The target was a thioredoxin family protein from Priestia flexa, and the site chosen on it posed a mixed chemical problem. Greasy side chains (F81 and M83 in loops, F112 on a helix) lay close to charges of both signs, with E96, R99 and E101 along one strand and E108 and K115 on a helix. A binder therefore had to cover hydrophobic surface without burying a charge unanswered or setting like charges together.

Target sequence: MVFIMNSQYKAKAELYSDQASIKQLNQKLKESQDLYVYYYQVNCEHCKRVSPFLIPLAKKQGKEFTILNLEKYPDGWNQMFIMETPTLIYYRNGQEFGRIEGEHTEEEYKNFFKKY

The binder was a nanobody, a single antibody domain that reaches its target mainly through three loops, CDR1 to CDR3. Residues were numbered sequentially along each chain, not by an antibody scheme.

Starting binder sequence: QVKLEESGGGSVQAGGSLRLSCAASGHLSSIYSMGWFRQVPGKEREGVARIKTRDGKTWYADSVRDRFTISQDNAKNTVYLQMNSLKLEDTAIYYCTLPQPVPGLPFIYETVWGQGTQVTVSS

Predicted structure:
Amino acid sequence: MVFIMNSQYKAKAELYSDQASIKQLNQKLKESQDLYVYYYQVNCEHCKRVSPFLIPLAKKQGKEFTILNLEKYPDGWNQMFIMETPTLIYYRNGQEFGRIEGEHTEEEYKNFFKKY
Amino acid sequence: QVKLEESGGGSVQAGGSLRLSCAASGHLSSIYSMGWFRQVPGKEREGVARIKTRDGKTWYADSVRDRFTISQDNAKNTVYLQMNSLKLEDTAIYYCTLPQPVPGLPFIYETVWGQGTQVTVSS
Repeated sequence: MVFIMNSQYKAKAELYSDQASIKQLNQKLKESQDLYVYYYQVNCEHCKRVSPFLIPLAKKQGKEFTILNLEKYPDGWNQMFIMETPTLIYYRNGQEFGRIEGEHTEEEYKNFFKKY
Repeated sequence: QVKLEESGGGSVQAGGSLRLSCAASGHLSSIYSMGWFRQVPGKEREGVARIKTRDGKTWYADSVRDRFTISQDNAKNTVYLQMNSLKLEDTAIYYCTLPQPVPGLPFIYETVWGQGTQVTVSS
């Protein structure tokens, strides 16, 4: 039981290991040629359904990837025009090129990554 | 191709007003929202105001709330940004933006940006 609970905590921490502050995100936008950013909330049922498959999928793309918690960093809602969560945005050289807003199927997110 | 054309930028003293316009043209899908970002050189673009075209709901950055007003003319596919009580910190390049649906890819949007218009606020 203890080992199982430890493994669950470790796996969850690894899932969200790419989290950033708003300051770190702004720095990554300046530094990265290509960047995916996943905007989410912990208390968001749509996010809970999407995160377990979206985050690993994003990490496989071979581009920089970052996660912003909008409960912890609420300035992100305004700064990035986030209207709902979950939201995934692709930036090139700090400029937004495309986004997918709301909960979608894994296939739809794969199409996003194929486009961007 | 969708094109965005901004106008109305310029120089103004602090406390003054400017009105920006952004007209969308070209092969327009259903426009679901339009908005304004601004960028100070060397910094990232930041959101200023956004309007949902269907219901007219608006959204503002906290730094401009109560000073800036976004509005639309749906017949002209145009949005406006009325900027009152301008401050030195409002100096930036202002960009109009809209999400366009990507053909054949449901729910995926390409973000279209205008060329930008300079707003300079002096003391």

In the starting design, R50 in CDR2 lay on F81 and M83 and formed a salt bridge with E101, while CDR3 ran along the 95–101 strand and reached the helix carrying E108, N111, F112 and K115. Nothing was measured in the laboratory: structures and effects alike were the output of a structure prediction model. Each mutant was built on the best design so far, called the baseline.

The first mutant carried L105E and F107Y, both in CDR3. In the baseline, L105 packed on the target's N111 and K115, and F107 on H104 and E108. Following these changes, the binder–target complex showed essentially unchanged predicted binding, and the baseline was kept. Y107 held the old contacts, added I100 and hydrogen-bonded to N111, whereas E105 kept only a marginal contact with N111. The gain at 107 may have offset the loss of greasy contact at 105.

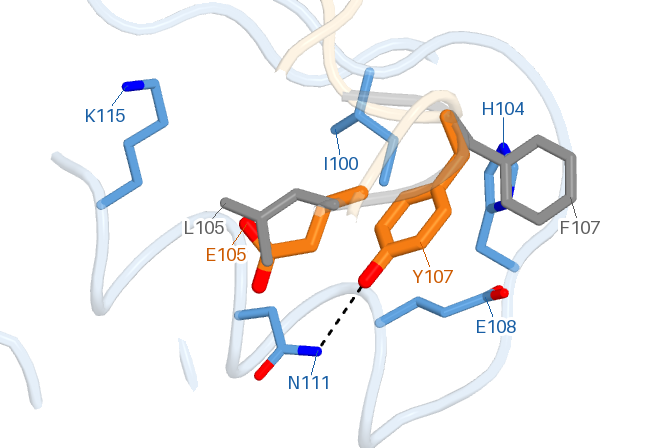
Close-up of F107Y and L105E, with the old side chains in gray, the new ones in orange, and the target's I100, H104, E108, N111 and K115 in blue. Only one of the repeated predictions is pictured each time, with dashes for its possible hydrogen bonds; the text counts only contacts that most of the models share.

The next mutant combined V102W and I108L. V102 had packed on the target's K115, and I108 on N111 and F112. Binding was evaluated for the pair, which hurt it badly by prediction; the baseline stood. The model settled on no trustworthy placement, so no new contacts could be read. Tryptophan is far bulkier than valine and may not have fitted, but I108L was never separated from it.

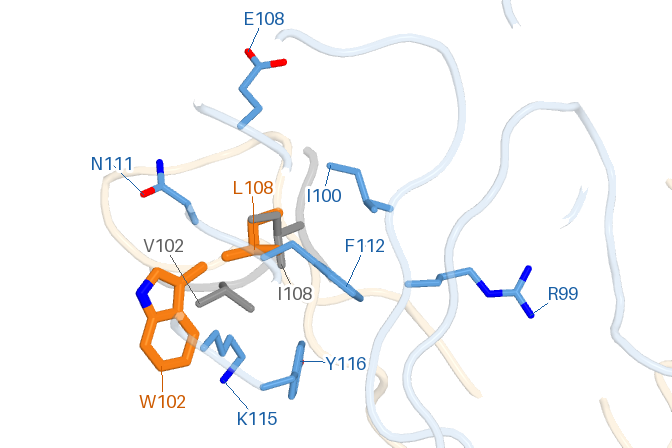
Close-up of I108L and V102W near the target's R99, I100, E108, N111, F112, K115 and Y116.

R50Y and F107L were then introduced together. R50 had packed on F81 and M83, bonded to the backbone of F81 and paired with E101; F107 had covered H104 and E108. Under these changes, the predicted affinity of the binder moved sharply downward, and the baseline was retained. Again the pose could not be trusted. Tyrosine brings no charge to E101 and leucine has no aromatic ring, so either change could have been costly.

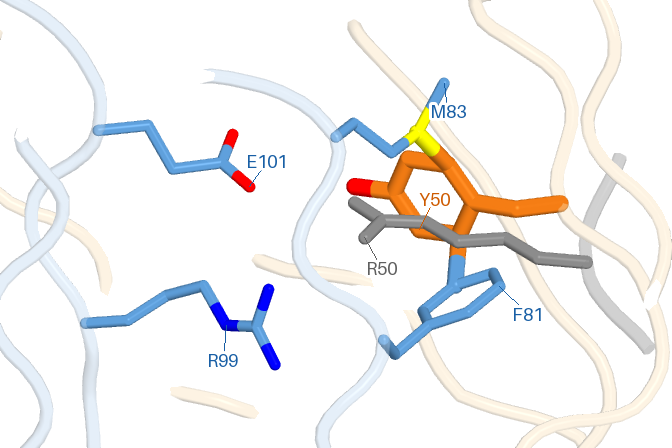
Close-up of R50Y with the target's F81, M83, R99 and E101.

Y32K in CDR1 and I108V in CDR3 followed. Y32 had hydrogen-bonded to the target's E101, and I108 had packed on N111 and F112. Introducing the two gave no real shift in predicted binding, so the baseline did not change. K32 found no lasting partner on the target, while V108 still covered N111 and F112 and also touched K115. Valine is slightly smaller than isoleucine but equally greasy, which probably explains why the contact survived.

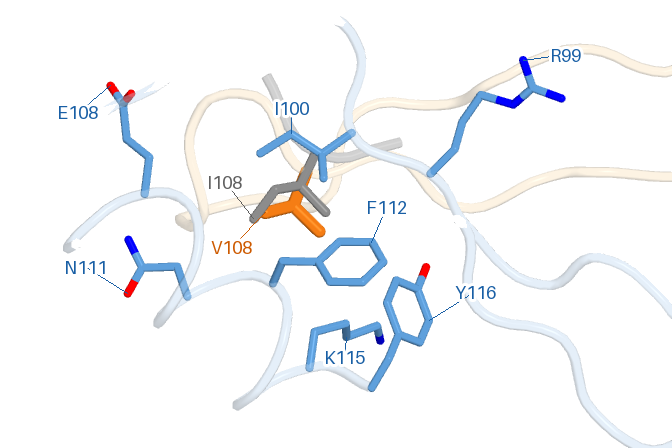
Close-up of I108V with the target's R99, I100, E108, N111, F112, K115 and Y116.

Another mutant paired R50K with T111N. R50 had the contacts already described; T111, in CDR3, packed on and hydrogen-bonded to E96 and shared a backbone pairing with F97. Following these changes, the complex showed heavily impaired binding in the model, and the baseline remained. No reliable interface emerged. Lysine keeps the positive charge of arginine but not its broad, flat head, so charge alone may not have sufficed at 50, although T111N could also have been to blame.

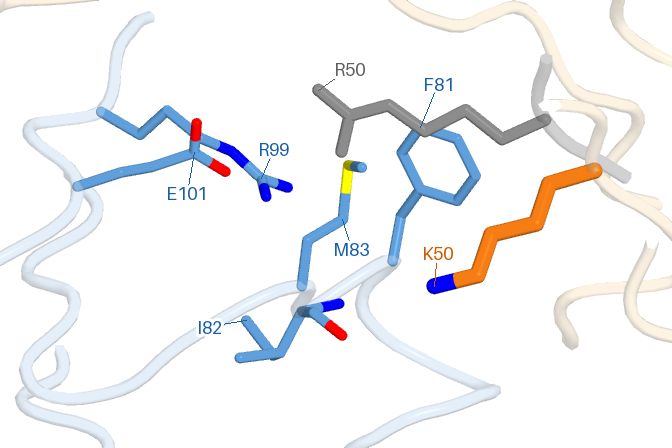
Close-up of R50K with the target's F81, I82, M83, R99 and E101.

F107L returned, this time beside T111R. The baseline residues were still F107, against H104 and E108, and T111, against E96 and F97. Binding was evaluated for the pair, which was predicted to hurt it severely; the baseline was unchanged. With the pose uncertain, the contacts could not say why. Leucine at 107 had now appeared in two poor mutants, each time with a different partner.

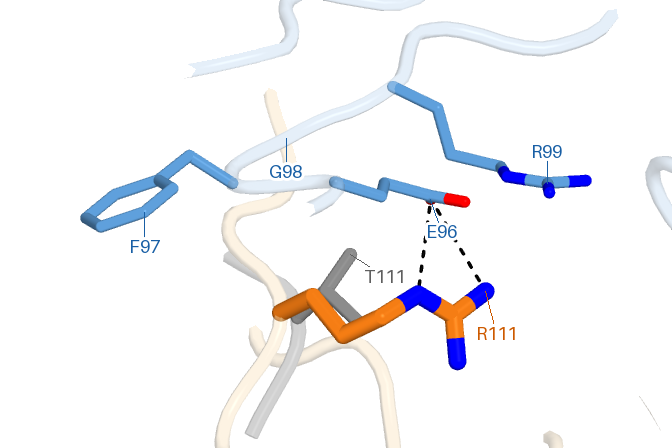
Close-up of T111R with the target's E96, F97, G98 and R99.

Y32E and F107Y came next. Y32 had bonded to E101, and F107 had packed on H104 and E108. Under these changes, the predicted affinity moved upward, and this mutant became the new baseline. Y107 again reached I100, H104 and E108 and hydrogen-bonded to N111, while E32 made no steady contact. Tyrosine's hydroxyl, which phenylalanine lacks, plausibly helped, but the contribution of Y32E was not isolated.

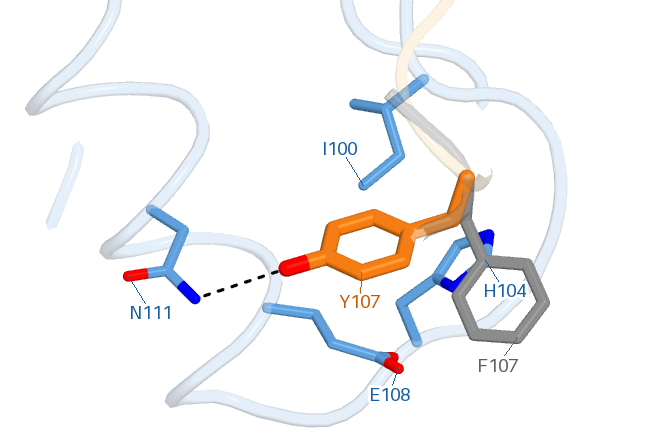
Close-up of F107Y with the target's I100, H104, E108 and N111.

On that baseline, R50L was combined with Y107R. R50 now packed on F81 and M83 and paired with E101; Y107 had the contacts just described. Introducing both changes produced a large predicted decline in binding, and the baseline was kept. L50 still covered F81 and M83 but had no charge for E101, and R107 retained only H104. Losing the aromatic ring and its hydrogen bond at 107 was one likely cost, with the change at 50 perhaps another.

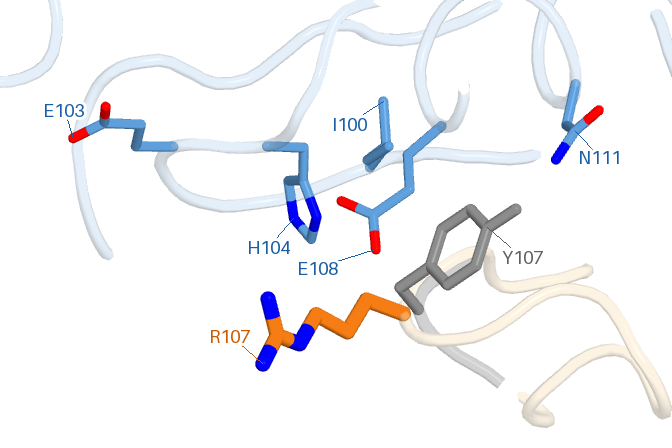
Close-up of Y107R with the target's I100, E103, H104, E108 and N111.

L105V and Y109P were tried together in CDR3. L105 packed on N111, and Y109 shared a backbone-to-backbone hydrogen bond with the target's R99. Following these changes, the complex showed much weaker predicted binding, and the baseline stood. No dependable pose was found. Proline has no backbone N–H and is a poor fit for strand-like pairing, which may have been the main fault, though L105V was not tested apart from it.

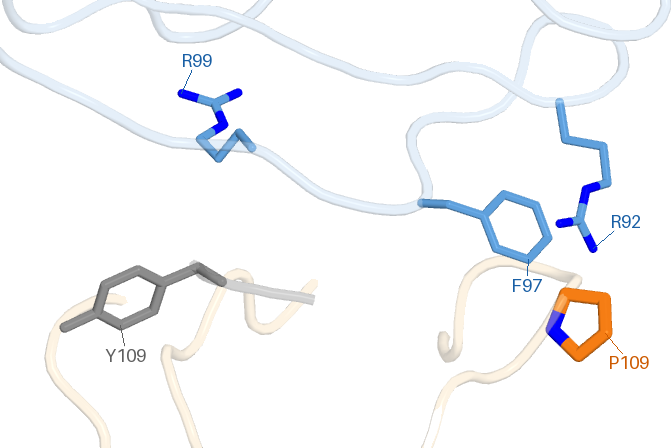
Y109P laid onto the earlier design's pose, with the target's R92, F97 and R99.

W59S in CDR2 and T111R in CDR3 were then made. W59 packed on the target's N78 and F81; T111 touched and hydrogen-bonded to E96 and paired with F97 through its backbone. Binding was evaluated for the two, which together helped it by prediction, and the mutant became the baseline. R111 kept the backbone pairing and formed a salt bridge with E96, despite lying near the like-charged R99. S59 lost the tryptophan's contacts, and R50 no longer paired with E101. The new opposite-charge pair probably favored the complex.

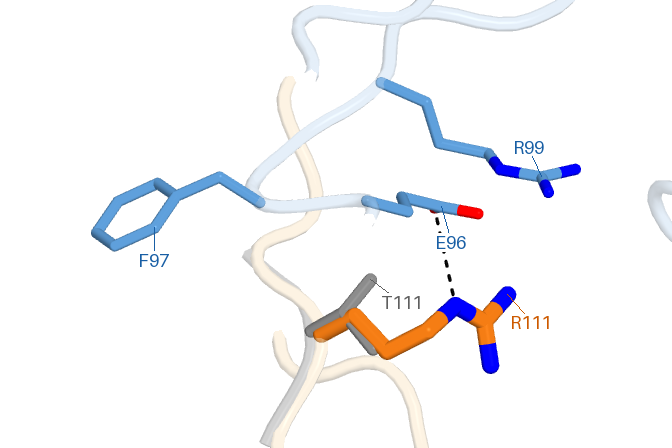
Close-up of T111R with the target's E96, F97 and R99.

S30R in CDR1 and P99L in CDR3 followed, at two positions that had made no steady contact with the target. Under these changes, the predicted affinity again moved upward, and the baseline advanced. L99 now packed on R99, while R30 still touched nothing lasting. The added contact at 99 was the more visible explanation, but the two changes were never separated.

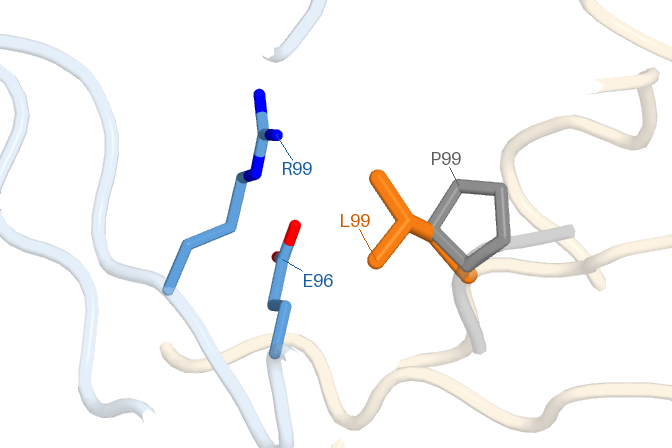
Close-up of P99L with the target's E96 and R99.

L99F was next joined by Y109E. L99 packed on R99, and Y109 held its backbone pairing with the same target residue. Introducing the two led to a steep predicted drop in binding, so the baseline was retained. F99 covered both E96 and R99, and E109 preserved the backbone bond, so these contacts did not explain the result. R111 did lose its packing on F97.

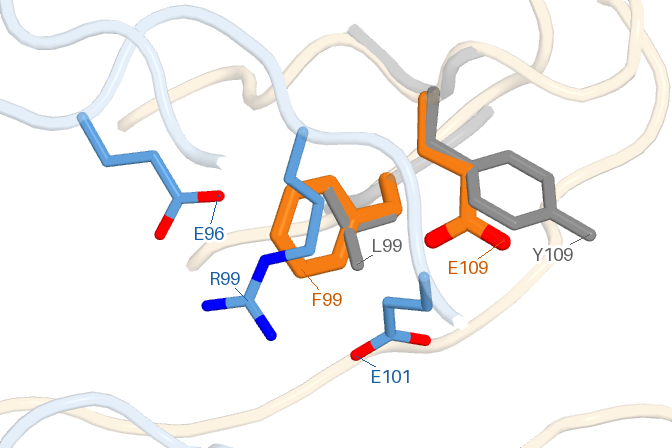
Close-up of Y109E and L99F with the target's E96, R99 and E101.

S59V and Y107Q were then combined. S59 only grazed F81 and M83, whereas Y107 lay on I100, H104 and E108 and bonded to N111. Following these changes, the complex showed about the same predicted binding, and the baseline did not move. V59 packed on M83; Q107 kept H104 and E108 and hydrogen-bonded to E108 instead of N111. A polar side chain able to replace one hydrogen bond with another may have limited the loss.

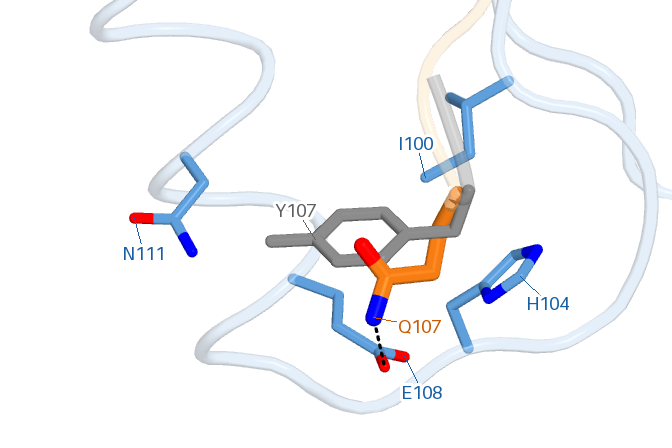
Close-up of Y107Q with the target's I100, H104, E108 and N111.

R50F and R111D formed the next mutant. R50 packed on F81 and M83, and R111 on E96 and F97, with its salt bridge to E96. Binding was evaluated for the pair, which hurt it greatly in the model; the baseline was kept. F50 held only F81, and D111 kept its packing and backbone pairing but set a negative charge beside E96. That repulsion was a likely cost, though the change at 50 could have added to it.

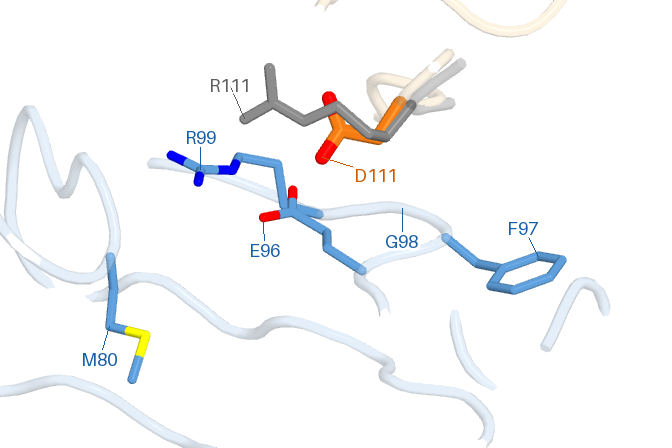
Close-up of R111D with the target's M80, E96, F97, G98 and R99.

Y107F and I108N were introduced side by side. Y107 had its full set of contacts, including the hydrogen bond to N111, and I108 packed on F112. Under these changes, the predicted affinity moved far downward, and the baseline remained. F107 lost both I100 and the bond to N111, while N108 still touched F112. Placing a polar amide against that greasy ring was probably unfavorable, but the share of each change was unknown.

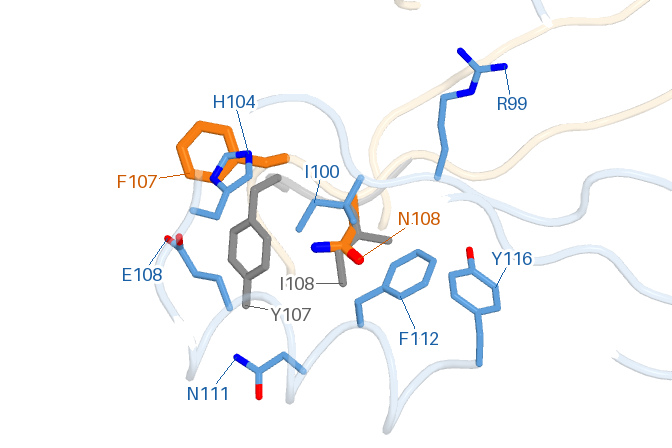
Close-up of Y107F and I108N with the target's R99, I100, H104, E108, N111, F112 and Y116.

Y109L and R111S were also paired. Y109 contributed its backbone bond to R99, and R111 its salt bridge with E96, packing on E96 and F97, and backbone pairing with F97. Introducing them brought no clear shift in predicted binding, and the baseline was left as it was. L109 kept the backbone bond and packed on R99; S111 hydrogen-bonded to E96 and kept the other favorable contacts. A small polar group at 111 could apparently still satisfy the acid.

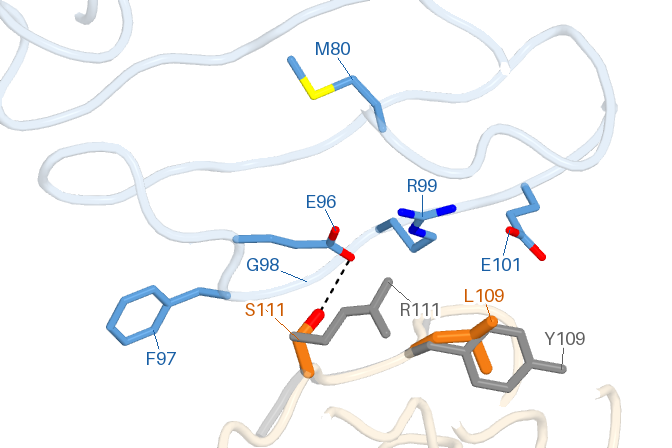
Close-up of R111S and Y109L with the target's M80, E96, F97, G98, R99 and E101.

The best design overall was therefore the baseline carrying Y32E, F107Y, W59S, T111R, S30R and P99L, predicted to bind far better than the starting binder.

Final binder sequence: QVKLEESGGGSVQAGGSLRLSCAASGHLSRIESMGWFRQVPGKEREGVARIKTRDGKTSYADSVRDRFTISQDNAKNTVYLQMNSLKLEDTAIYYCTLLQPVPGLPYIYERVWGQGTQVTVSS

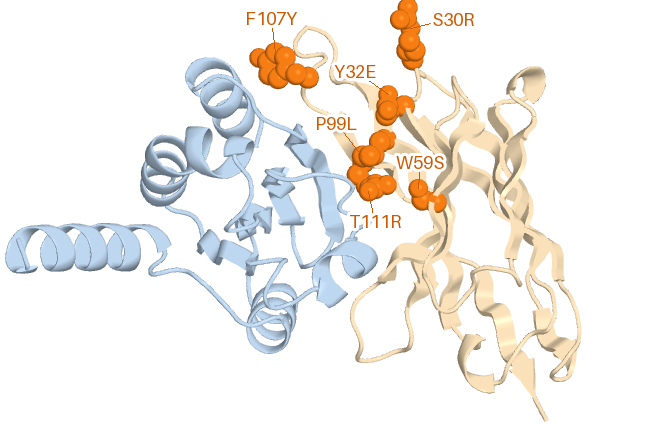
The whole final complex, with the target in pale blue, the binder in pale orange, and the side chains that differ from the start shown as orange spheres.

Taken together, the predictions favored a binder that answered the target's charges while keeping its greasy contacts. At 111, facing E96, they favored arginine, with threonine or serine workable; aspartate and asparagine appeared only in poor mutants. At 107, against H104, E108 and N111, tyrosine was the most favored and glutamine was tolerated, while leucine and arginine fared badly in every mutant that carried them. At 108, against F112, isoleucine or valine suited the site, and asparagine was best avoided.

At 50, over F81 and M83, arginine was never replaced without a large predicted loss, whether by tyrosine, lysine, leucine or phenylalanine, though always alongside another change. At 109 the backbone bond to R99 seemed worth protecting from proline, but the poor result with glutamate showed that keeping this bond was not enough. Leucine at 99 offered useful packing on R99. Positions 32 and 59 looked more permissive, since their original contacts were lost in mutants that held steady or improved. Because every mutant combined two changes, these preferences remained inferences about pairs, not proven effects of single residues.